Q: What is the target, and where does the nanobody sit?

Target sequence: TPTMEGSLEFKQHLLPGGRQPSSSSWDSCRGNLQGSSLSLFLDERMAAEKVASIALLDLTGARCERLRGRHGRKHTFSLRLTSGAEILFAAPSEEQAESWWRALGSTAA

Starting nanobody: DVQLVESGGGLVQPGGSLRLSCAASGRTFSSYAMGWFRQAPGKEREFIGGISWRGGSTYYAVSEKGRFTISRDNSKNTLYLQMNSLRPEDTAVYYCAAKTDFTWELPTEYDYWGQGTLVTVSS

Computed backbone of the complex, before any changes:
Amino acid sequence: TPTMEGSLEFKQHLLPGGRQPSSSSWDSCRGNLQGSSLSLFLDERMAAEKVASIALLDLTGARCERLRGRHGRKHTFSLRLTSGAEILFAAPSEEQAESWWRALGSTAA
Amino acid sequence: DVQLVESGGGLVQPGGSLRLSCAASGRTFSSYAMGWFRQAPGKEREFIGGISWRGGSTYYAVSEKGRFTISRDNSKNTLYLQMNSLRPEDTAVYYCAAKTDFTWELPTEYDYWGQGTLVTVSS
């Protein structure tokens, strides 16, 4: 049973090593946090069937921070991986962003 | 699993252009972020660039700025590499590759690879 799941938008802000991507825009996914792993799926059907995640993130050593209305979205938080990569996430509401932030923070610590 | 097949390679004169295609089959193509690599004789496999799952984000090696363009058409399960202003040093086998994470430049981070298509740039 996942610790947290729900709809998210995401955007790669920094590449591994902290370099900025050539271009980056928001994309949609369904997130599923289980243990120390965050799986992102194309949509709800793919998530329910657990077929081919579009990304699987190991949260060991990662840092999660709440953001406020940056990068064109309101309910945002960031996930900085040990590689130096940084992924921005946006939730549909502030309540959900808070829930994600709490769940990710306790996993990454 | 996804299977990848590159095409479009061949002989081209310096200064010319070439468009490579990478046809995907098997699992849903849109589930993969994609990259292009090349390997010249005697050299290590070199990252060219990558593209996000739905094409909204692209990542290019610094050395290829401005000459190469990566795109994808998920309705056709195809990844493309448009190469312009080709030079003899662009001669290499070009590979497409697929992955499911946020790492881009290292070949070891890609799970599935095509067999490659040869591009020769010569007078």

A: The target is part of human spectrin beta chain, non-erythrocytic 5 (SPTBN5). Its site includes a hydrophobic patch around F10, L40, I54, L57 and I87, a serine-rich stretch from S22 to S25, and acidic D27. All structures and binding outcomes here are computed, not measured. Numbering runs sequentially along each chain, and substitutions are always in the binder.

Q: What does T100->V + D101->G do in CDR3?

A: Both original residues only graze the target around I54. Computed binding goes up, making this variant the current lead. V100 rests against target I54, and G101 forms a backbone hydrogen bond with it, although two hydrogen bonds to target Q12 disappear. Glycine's flexibility may let the backbones pair.

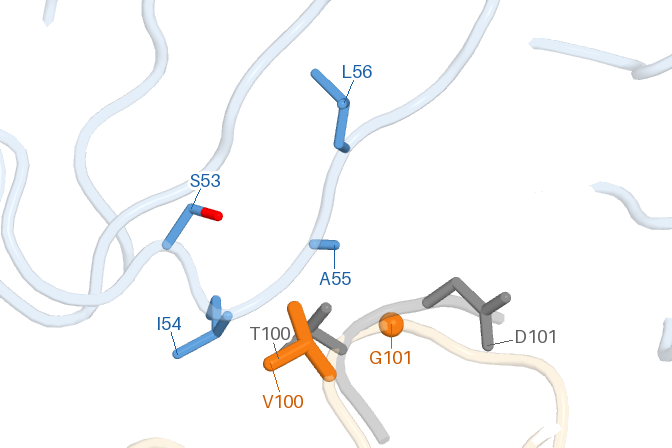
T100->V + D101->G beside target S53 to L56, with old side chains gray, new ones orange and target residues blue. Each close-up shows one of several predicted models, with close polar atoms joined by dashes; the description keeps to bonds found in a majority of the models.

Q: What about R54->D + F102->L?

A: R54, in CDR2, forms a salt bridge with target D27 and hydrogen bonds to the target backbone at S28 and L42. F102, in CDR3, sits in the hydrophobic patch. Computed binding drops sharply, so the lead stays. No reliable pose emerges, but aspartate could repel target D27, and leucine may underfill the patch.

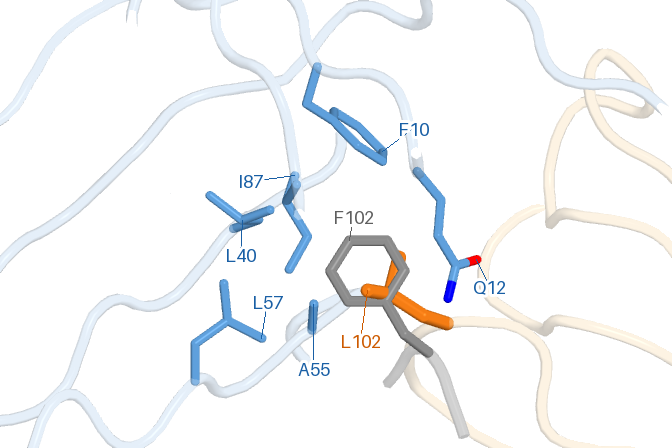
F102->L among target F10, Q12, L40, A55, L57 and I87.

Q: And R54->K + F102->L?

A: The same salt bridge and hydrophobic contacts are at stake. The predicted effect is strongly negative, with no dependable pose, and the lead is unchanged. Keeping a positive charge at 54 is apparently insufficient alongside L102.

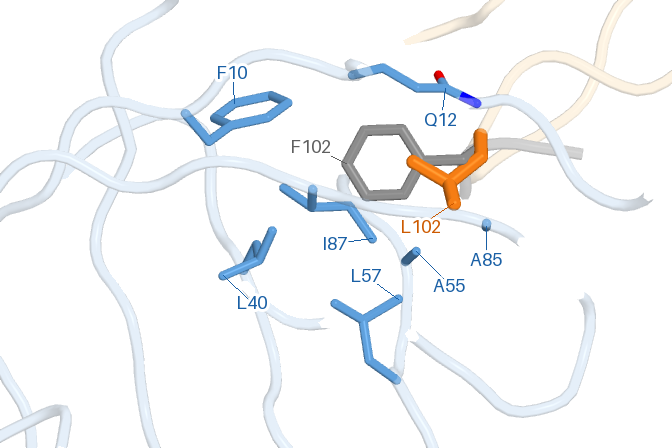
F102->L with nearby target residues, including F10, L57, A85 and I87.

Q: How does S52->T + V100->T fare?

A: S52, in CDR2, has no lasting contact, while V100 lies against target I54. The variant is predicted to bind more tightly and becomes the lead. T52 remains out of contact and T100 still meets I54. Binder F102 and W104 regain their hydrogen bonds to target Q12, and binder T103 reaches target P16, suggesting that CDR3 settles better.

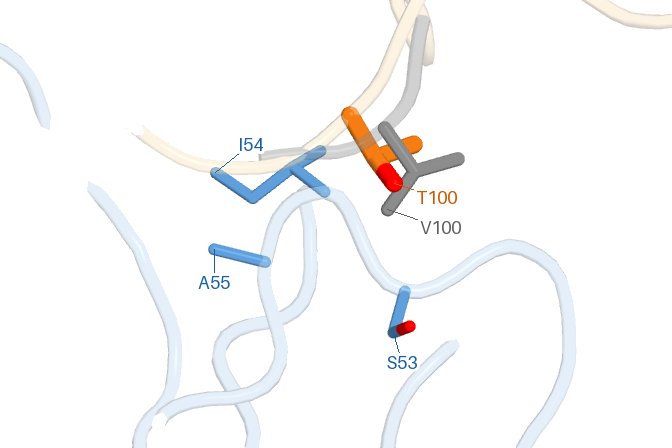
V100->T beside target S53, I54 and A55.

Q: What happens with R54->H + F102->L + E105->W?

A: Besides the contacts with target D27 and the patch, this involves a CDR3 salt bridge from E105 to target R19. It is expected to hurt greatly and is not kept. The pose is uncertain, though losing two salt bridges and the phenyl ring is a plausible cause.

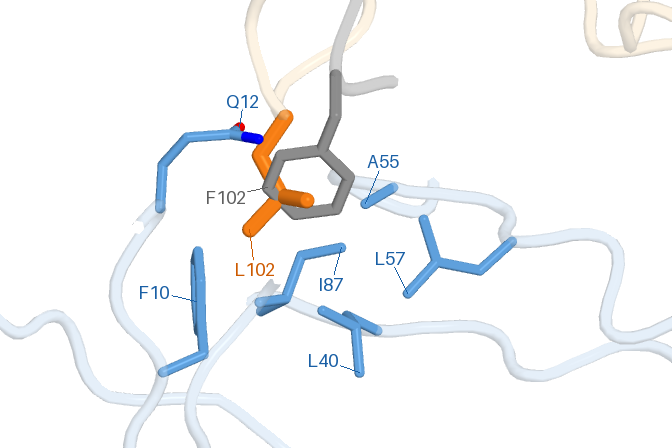
F102->L surrounded by target F10, Q12, L40, A55, L57 and I87.

Q: What of W53->Y + S57->T + T58->H + T100->M?

A: In CDR2, W53 lies against target F10 and I54, while S57 and T58 hydrogen-bond to the serine stretch. T100 also touches target I54. Computed binding falls steeply, and the lead stands. Without a trustworthy pose, no single substitution can be blamed.

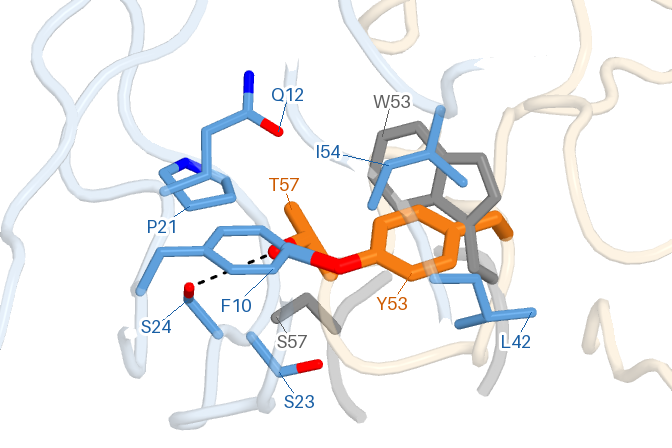
W53->Y + S57->T near target F10, P21, S24 and I54.

Q: And R27->F + S30->R + T52->S + S57->T?

A: In CDR1, R27 brushes target A52 and S30 brushes target L42. T52 has no stable partner, and S57 contacts target S24 and S25. The predicted effect is positive, and all four carry forward. R30 leans on target L42 and forms a salt bridge with D43, despite the target's positive R45 nearby. T57 meets target P21 and hydrogen-bonds to S24, while F27 and S52 make no lasting contact. Binder S31 also engages target A52, so a broader CDR1 grip may explain the gain.

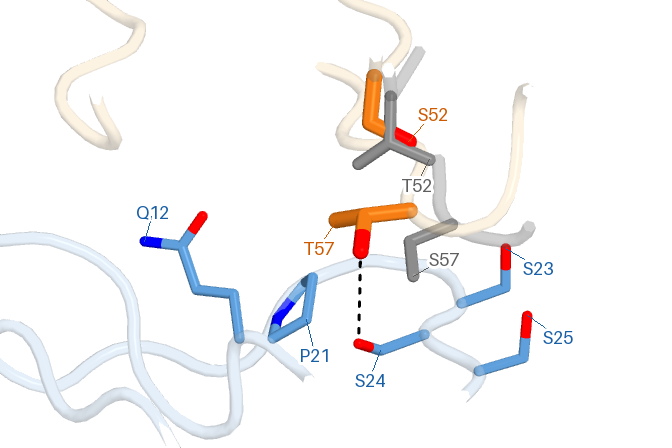
S57->T + T52->S near target Q12, P21 and S23 to S25.

Q: What does R54->N + T58->S do?

A: R54 holds target D27 and nearby backbone, and T58 hydrogen-bonds to target S22 and S23. The variant is predicted to bind far more weakly and is set aside. S58 preserves threonine's bonds, whereas N54 hydrogen-bonds to D27 but loses the salt bridge and backbone contacts. Arginine's charge and reach are the likelier loss, though neither substitution appears alone.

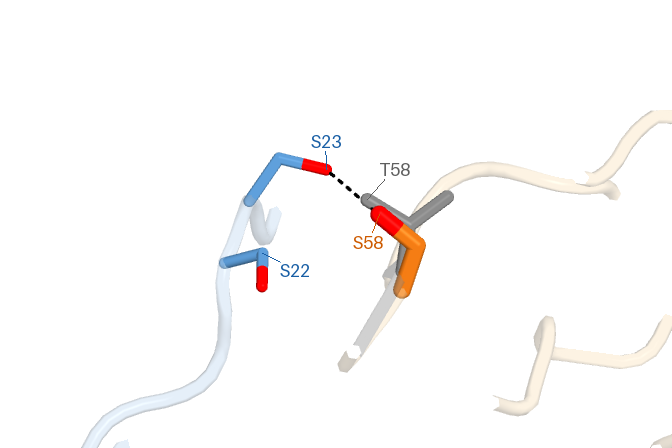
T58->S beside target S22 and S23.

Q: How about T28->R + R30->S + T103->V?

A: T28, in CDR1, touches target A52, R30 engages target L42 and D43, and T103 meets target P16. Computed binding goes down a long way, leaving the lead in place. R28 reaches target M46, but S30 loses the salt bridge and V103 only skims target Q12 and L15. Binder S31 also releases target A52. A loosened CDR1 probably contributes.

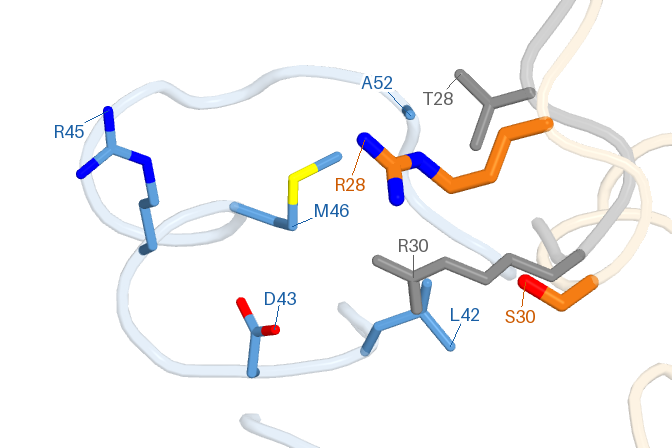
R30->S + T28->R near target L42, D43, R45, M46 and A52.

Q: And T28->I + T103->N?

A: These threonines touch target A52 and P16, respectively. The pair is expected to help and joins the lead. I28 lies against target M46, while N103 keeps the P16 contact. Matching isoleucine with a nonpolar methionine may be the benefit.

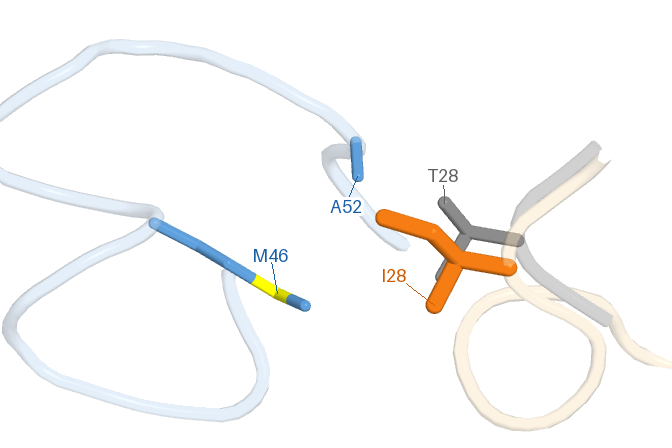
T28->I beside target M46 and A52.

Q: What comes of W53->L + G101->V + F102->T + N103->L?

A: W53 and F102 cover the hydrophobic patch, G101 pairs with the target's I54 backbone, and N103 touches target P16. The predicted effect is heavily negative, so none is kept. No convincing pose appears. Removing two aromatics could leave the patch uncovered, and valine could hinder backbone pairing.

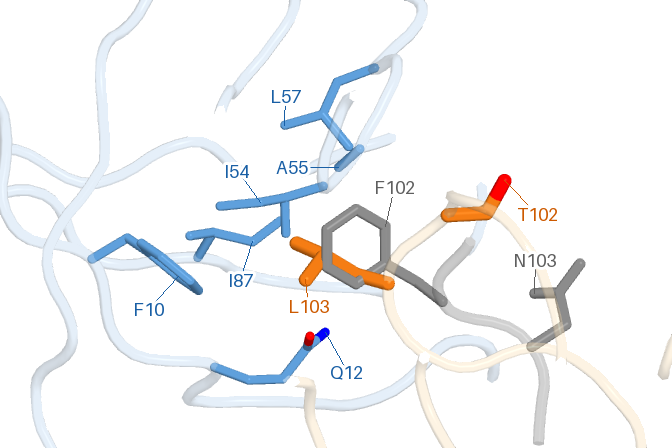
F102->T + N103->L near target F10, Q12, I54 and I87, with the old binder overlaid on the new pose.

Q: What about I28->V + S31->I + R54->Y + T100->S?

A: The existing residues contact target M46, A52, D27 and I54, respectively. Computed binding goes down sharply, and the lead holds. The binder cannot be placed reliably, but the result fits the other variants lacking R54.

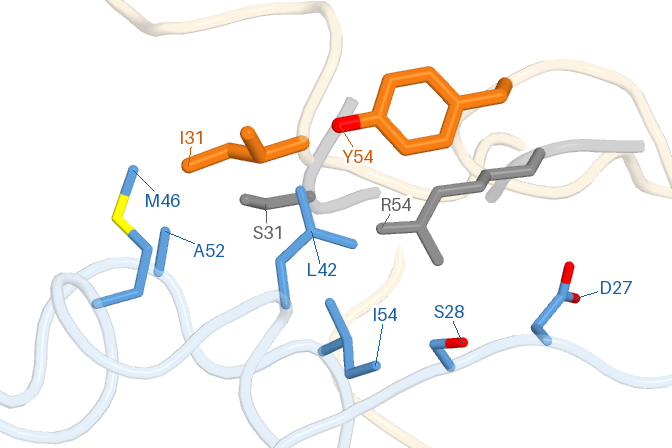
S31->I + R54->Y near target D27, S28, L42 and A52.

Q: How does M34->V + E64->V + N103->S + T108->S + E109->D fare?

A: Only N103 has a steady partner, target P16. M34 is in CDR1, E64 in the framework, and T108 and E109 in CDR3. This variant is predicted to bind more tightly and becomes the current lead. S103 merely grazes P16, and the other four remain out of contact. Binder Y59 trades a hydrogen bond to target R19 for contact with P21, and binder W104 meets target L15. The contacts do not clearly explain the gain.

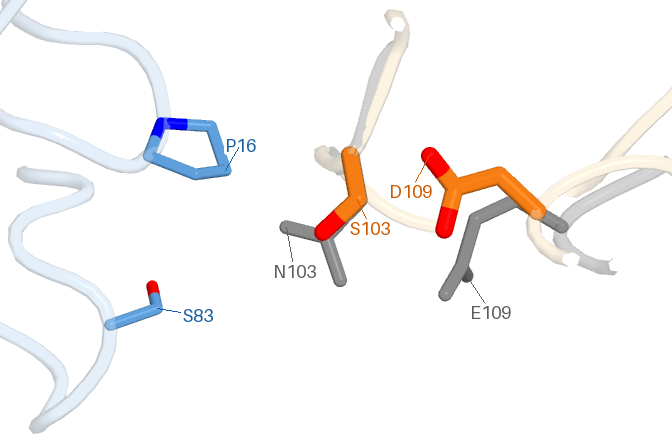
N103->S + E109->D with target P16 and S83.

Q: And S52->A + S108->T + D109->E?

A: None of these steadily touches the target. Computed binding goes down, so the lead remains. The replacements make no lasting contact either, but binder S31 and R54 lose hydrogen bonds to the target backbone, and binder Y59 swaps target P21 for R19. The effect is presumably indirect, through loop shape.

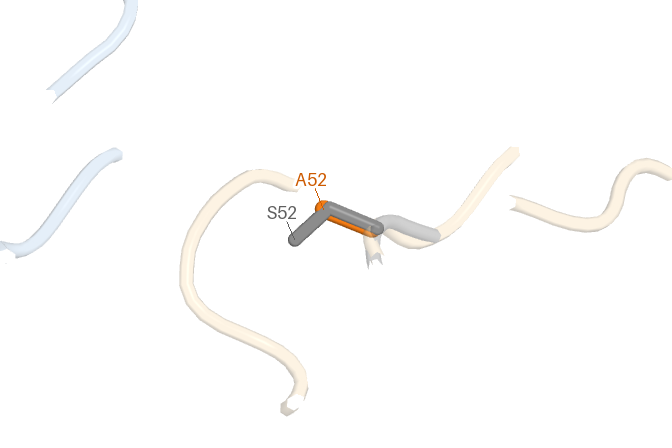
S52->A, with no target residue close enough to draw.

Q: What does I28->L + S108->T + D109->E do?

A: In the current lead, I28 only brushes target M46 and A52, and the other two have no stable partner. The predicted effect is slightly negative, and the variant is not adopted. L28 rests on target M46, but binder E105 loses its salt bridge, S31 a hydrogen bond and Y59 its contact with target P21, perhaps outweighing that gain.

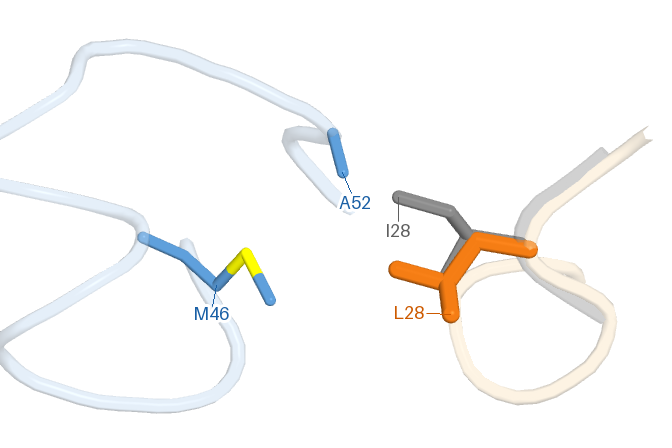
I28->L beside target M46 and A52.

Q: Which design is best overall?

A: The current lead, which is predicted to bind far more tightly than the start and has a confidently modelled interface. It carries R27->F + T28->I + S30->R + M34->V + S57->T + E64->V + D101->G + T103->S + T108->S + E109->D.

Final sequence: DVQLVESGGGLVQPGGSLRLSCAASGFIFRSYAVGWFRQAPGKEREFIGGISWRGGTTYYAVSVKGRFTISRDNSKNTLYLQMNSLRPEDTAVYYCAAKTGFSWELPSDYDYWGQGTLVTVSS

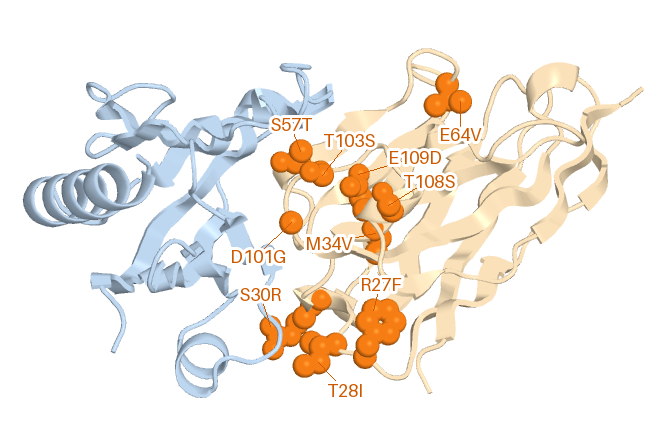
The final complex, with the target pale blue, the binder pale orange and side chains that differ from the start as orange spheres.

Q: What does this target want from a binder?

A: The predictions favor aromatics at binder positions 53 and 102 over the hydrophobic patch, with arginines at 54 and 30 reaching target D27 and D43. They also favor glycine at 101 for backbone pairing with target I54, and small hydroxyl side chains at 57 and 58 along the serine stretch. Binder S31, Y59, T100, W104 and E105 supply supporting contacts.

They argue against replacing R54, shrinking the aromatics or giving up R30. Every such variant has much weaker computed binding, although each contains several substitutions, so individual contributions remain inferences. Even positions without direct contact deserve care, since changing them can shift the modelled interface.